Editing an antibody Fv against a winged helix-turn-helix regulator

The target was a winged helix-turn-helix transcriptional regulator from Acetobacterium.

Target sequence: MSKLNPNEKLIVEYLMKNEKIVNKEASSLTGLSPAQVRRVFVSLQKKQVIEGIGKSRARHYQLTKPEILKYR

Starting Fv, numbered sequentially along each chain: VH: EVKLVESGGGLVQPGGSLKLSCATSGFTLDDHYMYWVRQNSEKRLEWVAFIDAGEGDTFYADIVKGRFTISRDNAKNTLYLQMSRLKSEDTAMYYCTRALRYSSSRRITVYTLADWGQGTLVTVSA VL: DIQMTQTTSSLSASLGDRVTISCRASQDVYKFLNWYQQKPDGTVKLLIFYASKLHSGVPSRFSGSGSGTDYSLTISNLEQEDIATYFCQQDLQFPLTFGGGTKLEIL

The predicted pose of the binder on its target:
Amino acid sequence: MSKLNPNEKLIVEYLMKNEKIVNKEASSLTGLSPAQVRRVFVSLQKKQVIEGIGKSRARHYQLTKPEILKYR
Amino acid sequence: EVKLVESGGGLVQPGGSLKLSCATSGFTLDDHYMYWVRQNSEKRLEWVAFIDAGEGDTFYADIVKGRFTISRDNAKNTLYLQMSRLKSEDTAMYYCTRALRYSSSRRITVYTLADWGQGTLVTVSA
Amino acid sequence: DIQMTQTTSSLSASLGDRVTISCRASQDVYKFLNWYQQKPDGTVKLLIFYASKLHSGVPSRFSGSGSGTDYSLTISNLEQEDIATYFCQQDLQFPLTFGGGTKLEIL
Repeated sequence: MSKLNPNEKLIVEYLMKNEKIVNKEASSLTGLSPAQVRRVFVSLQKKQVIEGIGKSRARHYQLTKPEILKYR
Repeated sequence: EVKLVESGGGLVQPGGSLKLSCATSGFTLDDHYMYWVRQNSEKRLEWVAFIDAGEGDTFYADIVKGRFTISRDNAKNTLYLQMSRLKSEDTAMYYCTRALRYSSSRRITVYTLADWGQGTLVTVSA
Repeated sequence: DIQMTQTTSSLSASLGDRVTISCRASQDVYKFLNWYQQKPDGTVKLLIFYASKLHSGVPSRFSGSGSGTDYSLTISNLEQEDIATYFCQQDLQFPLTFGGGTKLEIL
């Protein structure tokens, strides 16, 4: 089972209350640069915690496994 | 009807390169998660590579990272696997697969390898 | 990485039998567990997803169960076309991993 680091937890906590997130929102939330946020999104995707939807400016991310995350 | 047809396999020497193709029809290629999965001579299935929908982020099994590249050409409805620096342990039947996305009412999303091609054989031997 | 184990590598049964194929994960996979059928000609088909959900077009004599680390595929009323190798696979996280397979033969 893969653990979530602090920045991943912030994004997941945001997504528990909001349907989707974009890079700009995650950057504001975490204080990370856009490039650092992209790496956090890739890590969450690799853990299959989030999925990316859309292309380019329409790209956003949402949870795939909220039920598992609630059991903590 | 969804169709996946792999090609480009063959016999190659260690250190060589091959590019596999997967011709797709019956769906929009960049709307779906696509994978390469291989089956070795011991019949073990191994995930090799993944490309996501939309933006096309890619993930690789550790044993192929840096040597293999998954890509797609949406205009041609074709998925590719570029293989370089091939080793004997890369000998396998290579399958192109498409995930089916299932979402439940509780917002659980599952991706399963629902569509499989027939495979293309890659043999790496001296 | 999550290792998937199918301890039974081959299994023989008679037409009409009920068989159960087991799969164990090295850690909890939270029902993100799929079952595939590979026919002798190499054709692979999805049978069960999310531990127990039947994929469209799959006969109802196939069923899946389990939770945590222990999962099972059950085939009731075995038919000739059920001669195949059955694989479990976790899709909780990358890398996606498969069990070693259970080859079913009908006597």

Every structure and effect reported here came from computational prediction rather than measurement.

The first design made the light-chain edit F32Y, at a phenylalanine that rested against target Lys65 and Ile68. It was predicted to bind far worse than the parent sequence, which was kept. No reliable pose emerged, though the added hydroxyl may have been costly to bury.

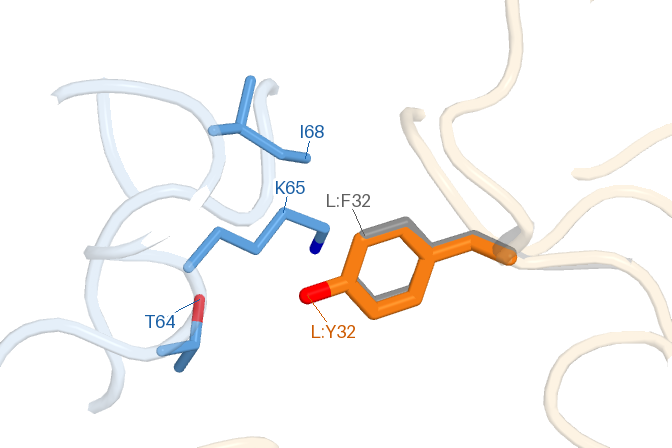
Light-chain F32Y overlaid on the parent pose, with the old side chain gray, the new one orange, and target Thr64, Lys65 and Ile68 blue. These views use one predicted model apiece and draw its polar contacts as dashes; the text goes by what most predictions agree on, which may be fewer bonds.

Light-chain F32D exchanged the same ring, beside target Lys65 and Ile68, for aspartate. Predicted binding was far worse, and the complex could not be placed with confidence. A possible attraction to the lysine probably could not replace a broad nonpolar surface.

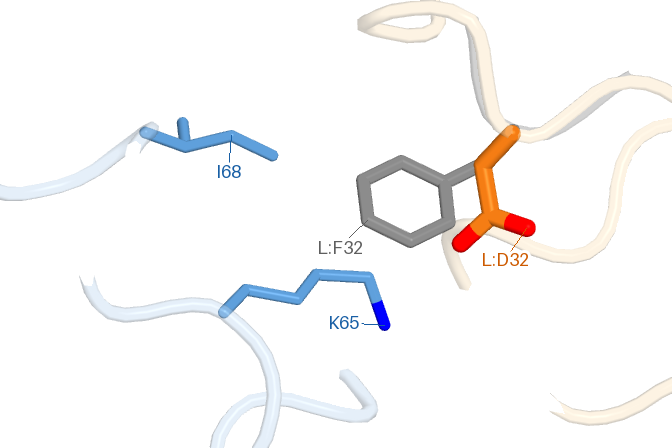
Light-chain F32D overlaid on the parent pose, with target Lys65 and Ile68.

Heavy-chain R101Y changed a CDR-H3 arginine that formed a salt bridge with target Glu51. This design was predicted to bind far worse than the parent sequence. Its contacts were uncertain, but a neutral tyrosine cannot balance the glutamate's charge, a likely cause.

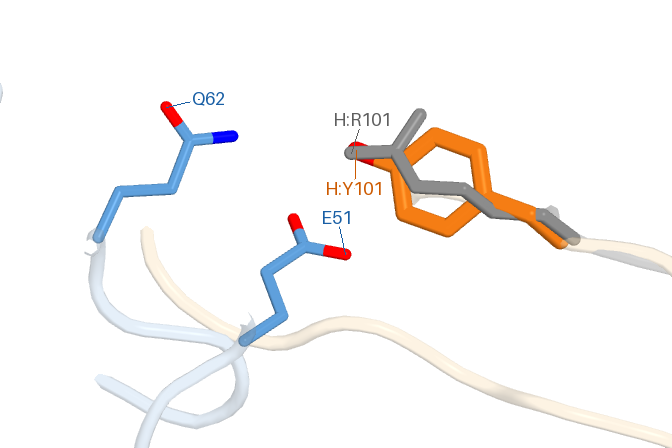
Heavy-chain R101Y overlaid on the parent pose, with target Glu51 and Gln62.

In CDR-H2, heavy-chain D52N altered an aspartate that hydrogen-bonded to target Gln45 and paired with target Arg59. The prediction was for worse binding, with no dependable pose. Asparagine keeps roughly the same shape and can still hydrogen-bond, which suggested that the charge mattered.

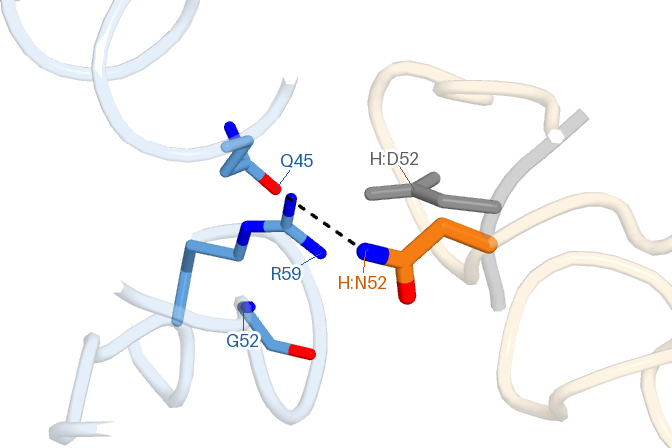
Heavy-chain D52N, with target Gln45, Gly52 and Arg59.

Heavy-chain D30A + light-chain F32L replaced an aspartate salt-bridged to target Lys55 and the ring lying against target Lys65 and Ile68. The pair was predicted to bind far worse and gave no trustworthy structure. The lost charge, the smaller nonpolar side chain or both could have been responsible.

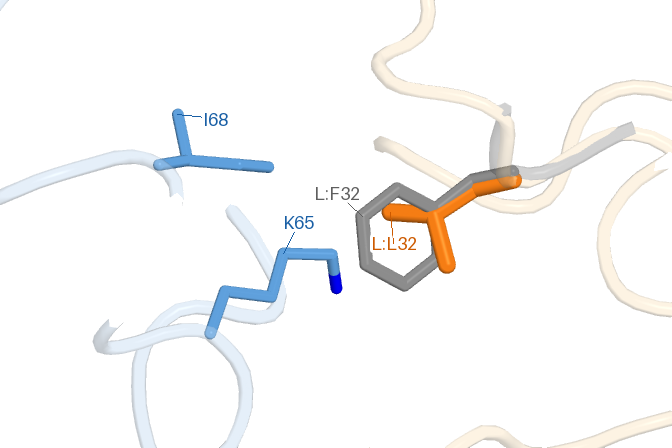
Light-chain F32L overlaid on the parent pose, with target Lys65 and Ile68.

Next came heavy-chain F59N + Y111F. The binder's Phe59 had lain across Val42, Gln45 and Lys46 of a target helix, while its Tyr111 hydrogen-bonded to target Glu51. Computed binding was far worse than for the parent sequence, and the arrangement was unresolved. One edit removed nonpolar surface and the other a bonding hydroxyl, so their effects could not be separated.

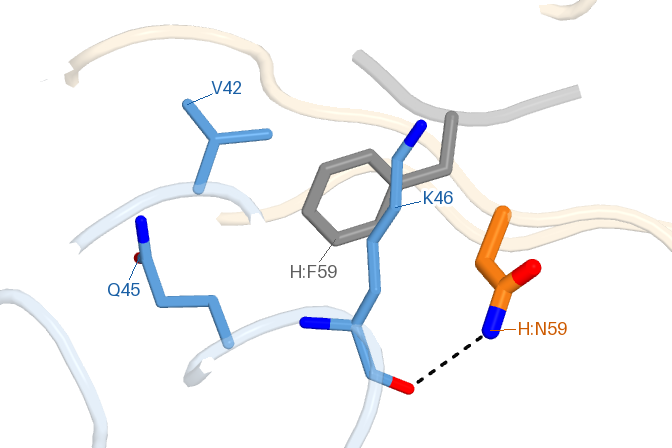
Heavy-chain F59N, with target Val42, Gln45 and Lys46.

Heavy-chain A53I + Y111M changed an alanine whose backbone hydrogen-bonded to target Arg59, along with the tyrosine bonded to target Glu51. The design was predicted to bind far worse, without a clear pose. Isoleucine may have crowded its loop, and methionine lacks the tyrosine hydroxyl, but neither edit was tested alone.

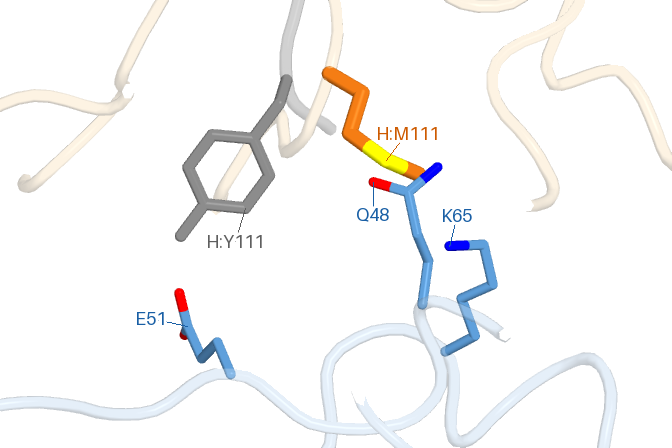
Heavy-chain Y111M overlaid on the parent pose, with target Gln48, Glu51 and Lys65.

Heavy-chain F59V put valine in place of the ring that touched target Val42, Gln45 and Lys46. Far worse binding was predicted. No contacts could be assigned reliably, but valine, short and branched near the backbone, plausibly could not reach the helix.

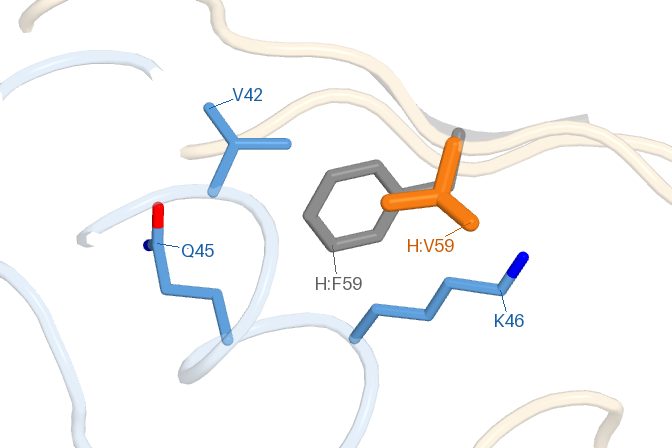
Heavy-chain F59V, with target Val42, Gln45 and Lys46.

Light-chain Y50N edited a CDR-L2 tyrosine with no consistent target contact. It was predicted to bind far worse than the parent sequence and lacked a convincing pose. The contacts did not explain this, although the ring may have supported neighbouring loops.

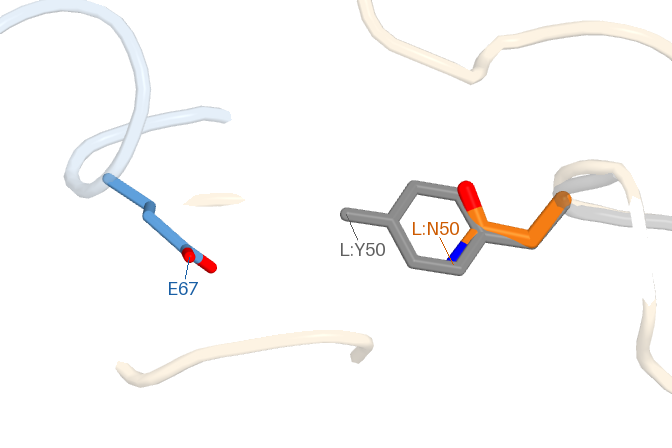
Light-chain Y50N overlaid on the parent pose, with target Glu67.

In CDR-L3, light-chain L96F enlarged a leucine that only grazed target Gln48. Modelled binding came out far worse, with the placement uncertain. So light a contact offered little explanation; perhaps the ring fitted poorly where the two antibody chains meet.

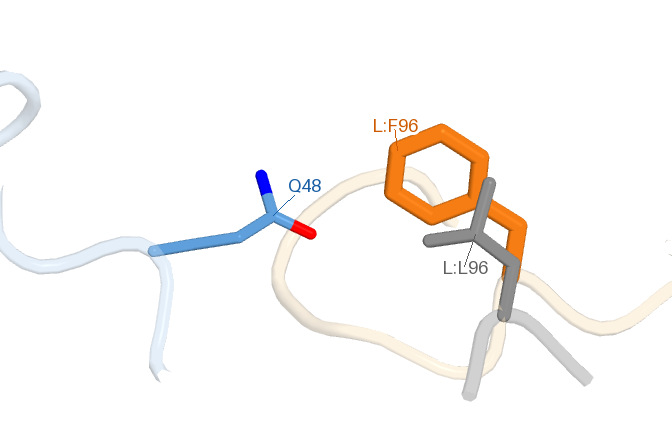
Light-chain L96F, with target Gln48.

Light-chain F94E replaced a phenylalanine that leaned on target Lys46 and Gln48 and shared a backbone-to-backbone hydrogen bond with that lysine. The design was predicted to bind far worse, so the starting Fv remained the parent sequence. No firm pose was available, but the site probably needed a cover for the carbon stems of those target side chains more than an opposite charge.

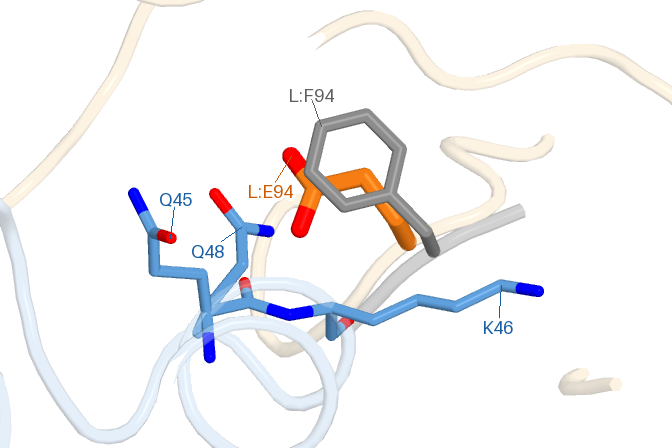
Light-chain F94E overlaid on the parent pose, with target Gln45, Lys46 and Gln48.

Light-chain Y30F took the hydroxyl off a CDR-L1 tyrosine that sat against target Met1 and Ile68. This design was predicted to bind far better and became the parent sequence. The new phenylalanine kept both contacts and added target Tyr71, while light-chain Asp91 gained a hydrogen bond to target Gln48. Without a polar tip to satisfy, the ring probably settled more fully into this largely hydrophobic patch.

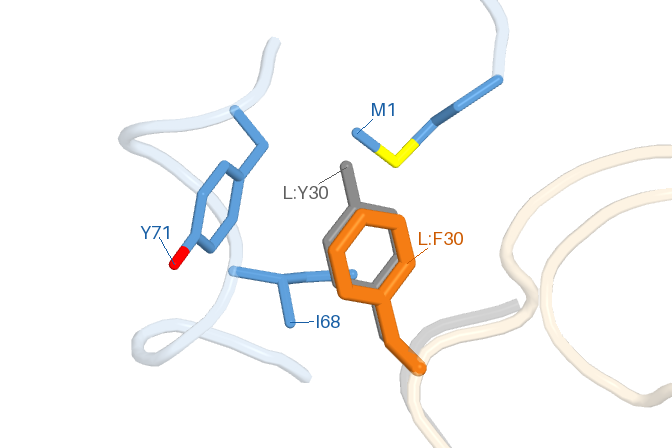
Light-chain Y30F, with target Met1, Ile68 and Tyr71.

On that background, heavy-chain F59L substituted leucine for the ring spanning target Val42, Gln45 and Lys46. Predicted binding was better, and the edit was carried forward. Leucine touched target Val42 and Lys46 but not Gln45, and heavy-chain Asp57 newly met target Val42. Being longer than valine and less bulky than phenylalanine, leucine may have reached the helix while letting its loop draw closer.

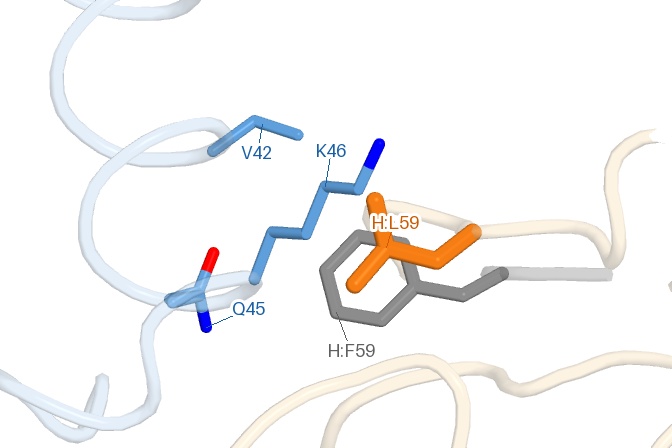
Heavy-chain F59L, with target Val42, Gln45 and Lys46.

Heavy-chain S103R + light-chain Q93E followed. The serine had no persistent target contact, whereas the glutamine lay against target Lys47 and hydrogen-bonded to target Arg72 and the backbone of target Ser2. The design was predicted to bind better, and both edits entered the parent sequence.

Heavy-chain Arg103 formed a salt bridge with target Glu51 and a hydrogen bond to the backbone of target Leu63. Light-chain Glu93 kept the contacts with target Ser2 and Lys47, added a bond to that serine's side chain, and made a salt bridge with target Arg72. Elsewhere, heavy-chain Thr109 gained packing and a hydrogen bond with target Glu51, light-chain Leu92 met target Lys65, and light-chain Phe32 lost touch with target Ile68. Closer charge matching was the likely benefit, though this design could not divide the credit.

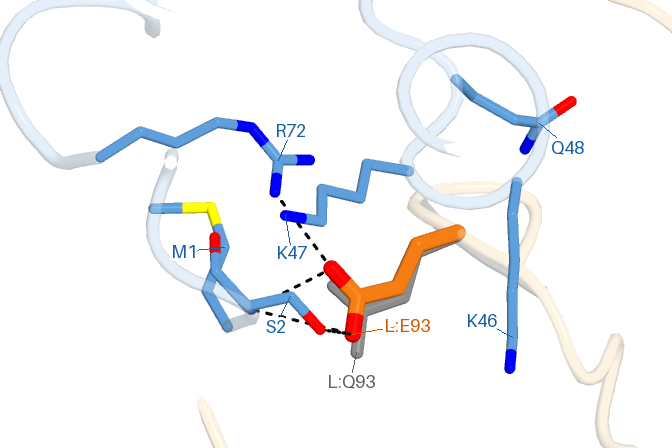
Light-chain Q93E, with target Met1, Ser2, Lys46, Lys47, Gln48 and Arg72.

Light-chain F32Y + E93Q changed the ring now resting on target Lys65 and the glutamate engaging target Ser2, Lys47 and Arg72. The design was predicted to bind worse than the parent sequence, and neither edit was kept. The tyrosine touched target Lys65 and Glu67 and hydrogen-bonded to the latter, while the glutamine retained only target Lys47. Heavy-chain Thr109 gained a backbone hydrogen bond to target Lys65 but lost its bond to target Glu51. Also gone were heavy-chain Arg106's salt bridge with target Glu67 and heavy-chain Glu55's backbone bond to target Arg38. The losses apparently outweighed the new bonds, and either edit could have contributed.

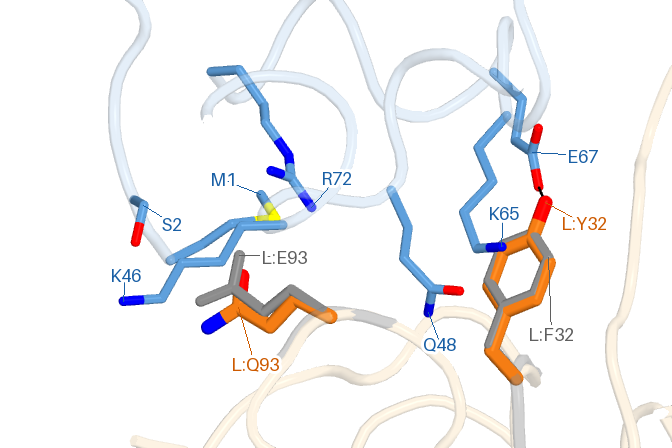
Light-chain F32Y + E93Q, with target Met1, Ser2, Lys46, Gln48, Lys65, Glu67 and Arg72.

The best design overall carried heavy-chain F59L + S103R and light-chain Y30F + Q93E. It was predicted to bind far better than the starting Fv, with a confidently modelled interface.

Final sequence: VH: EVKLVESGGGLVQPGGSLKLSCATSGFTLDDHYMYWVRQNSEKRLEWVAFIDAGEGDTLYADIVKGRFTISRDNAKNTLYLQMSRLKSEDTAMYYCTRALRYRSSRRITVYTLADWGQGTLVTVSA VL: DIQMTQTTSSLSASLGDRVTISCRASQDVFKFLNWYQQKPDGTVKLLIFYASKLHSGVPSRFSGSGSGTDYSLTISNLEQEDIATYFCQQDLEFPLTFGGGTKLEIL

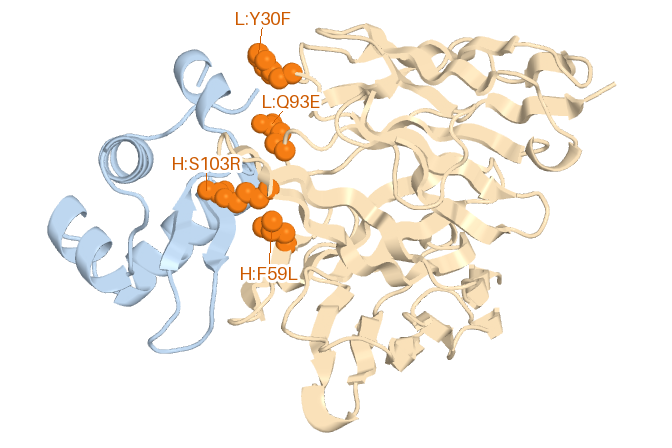
The whole final complex, with the target pale blue, the binder pale orange, and side chains that differ from the start as orange spheres.

The predictions favored a binder that matched the target's charges patch by patch. On the heavy chain, acidic Asp30 and Asp31 paired with target Lys55, Asp52 with target Arg59, and Asp57 with target Arg38. Heavy-chain Arg101, Arg103, Thr109 and Tyr111 surrounded target Glu51 with positive charges and hydroxyls, while heavy-chain Arg106 met target Glu67 and light-chain Glu93 met target Arg72.

They also favored nonpolar side chains of particular sizes: phenylalanine at light-chain 30 for target Met1, Ile68 and Tyr71, at light-chain 32 for target Lys65, and at light-chain 94 for target Lys46 and Gln48, with leucine at heavy-chain 59 against the helix. They argued against swapping a ring for an acid merely because a lysine was near, adding a hydroxyl at light-chain 30 or 32, neutralizing heavy-chain Asp52 or Arg101, or shortening heavy-chain 59 to valine. Light-chain Tyr50 and Leu96 also appeared worth preserving, despite how little they touched the target.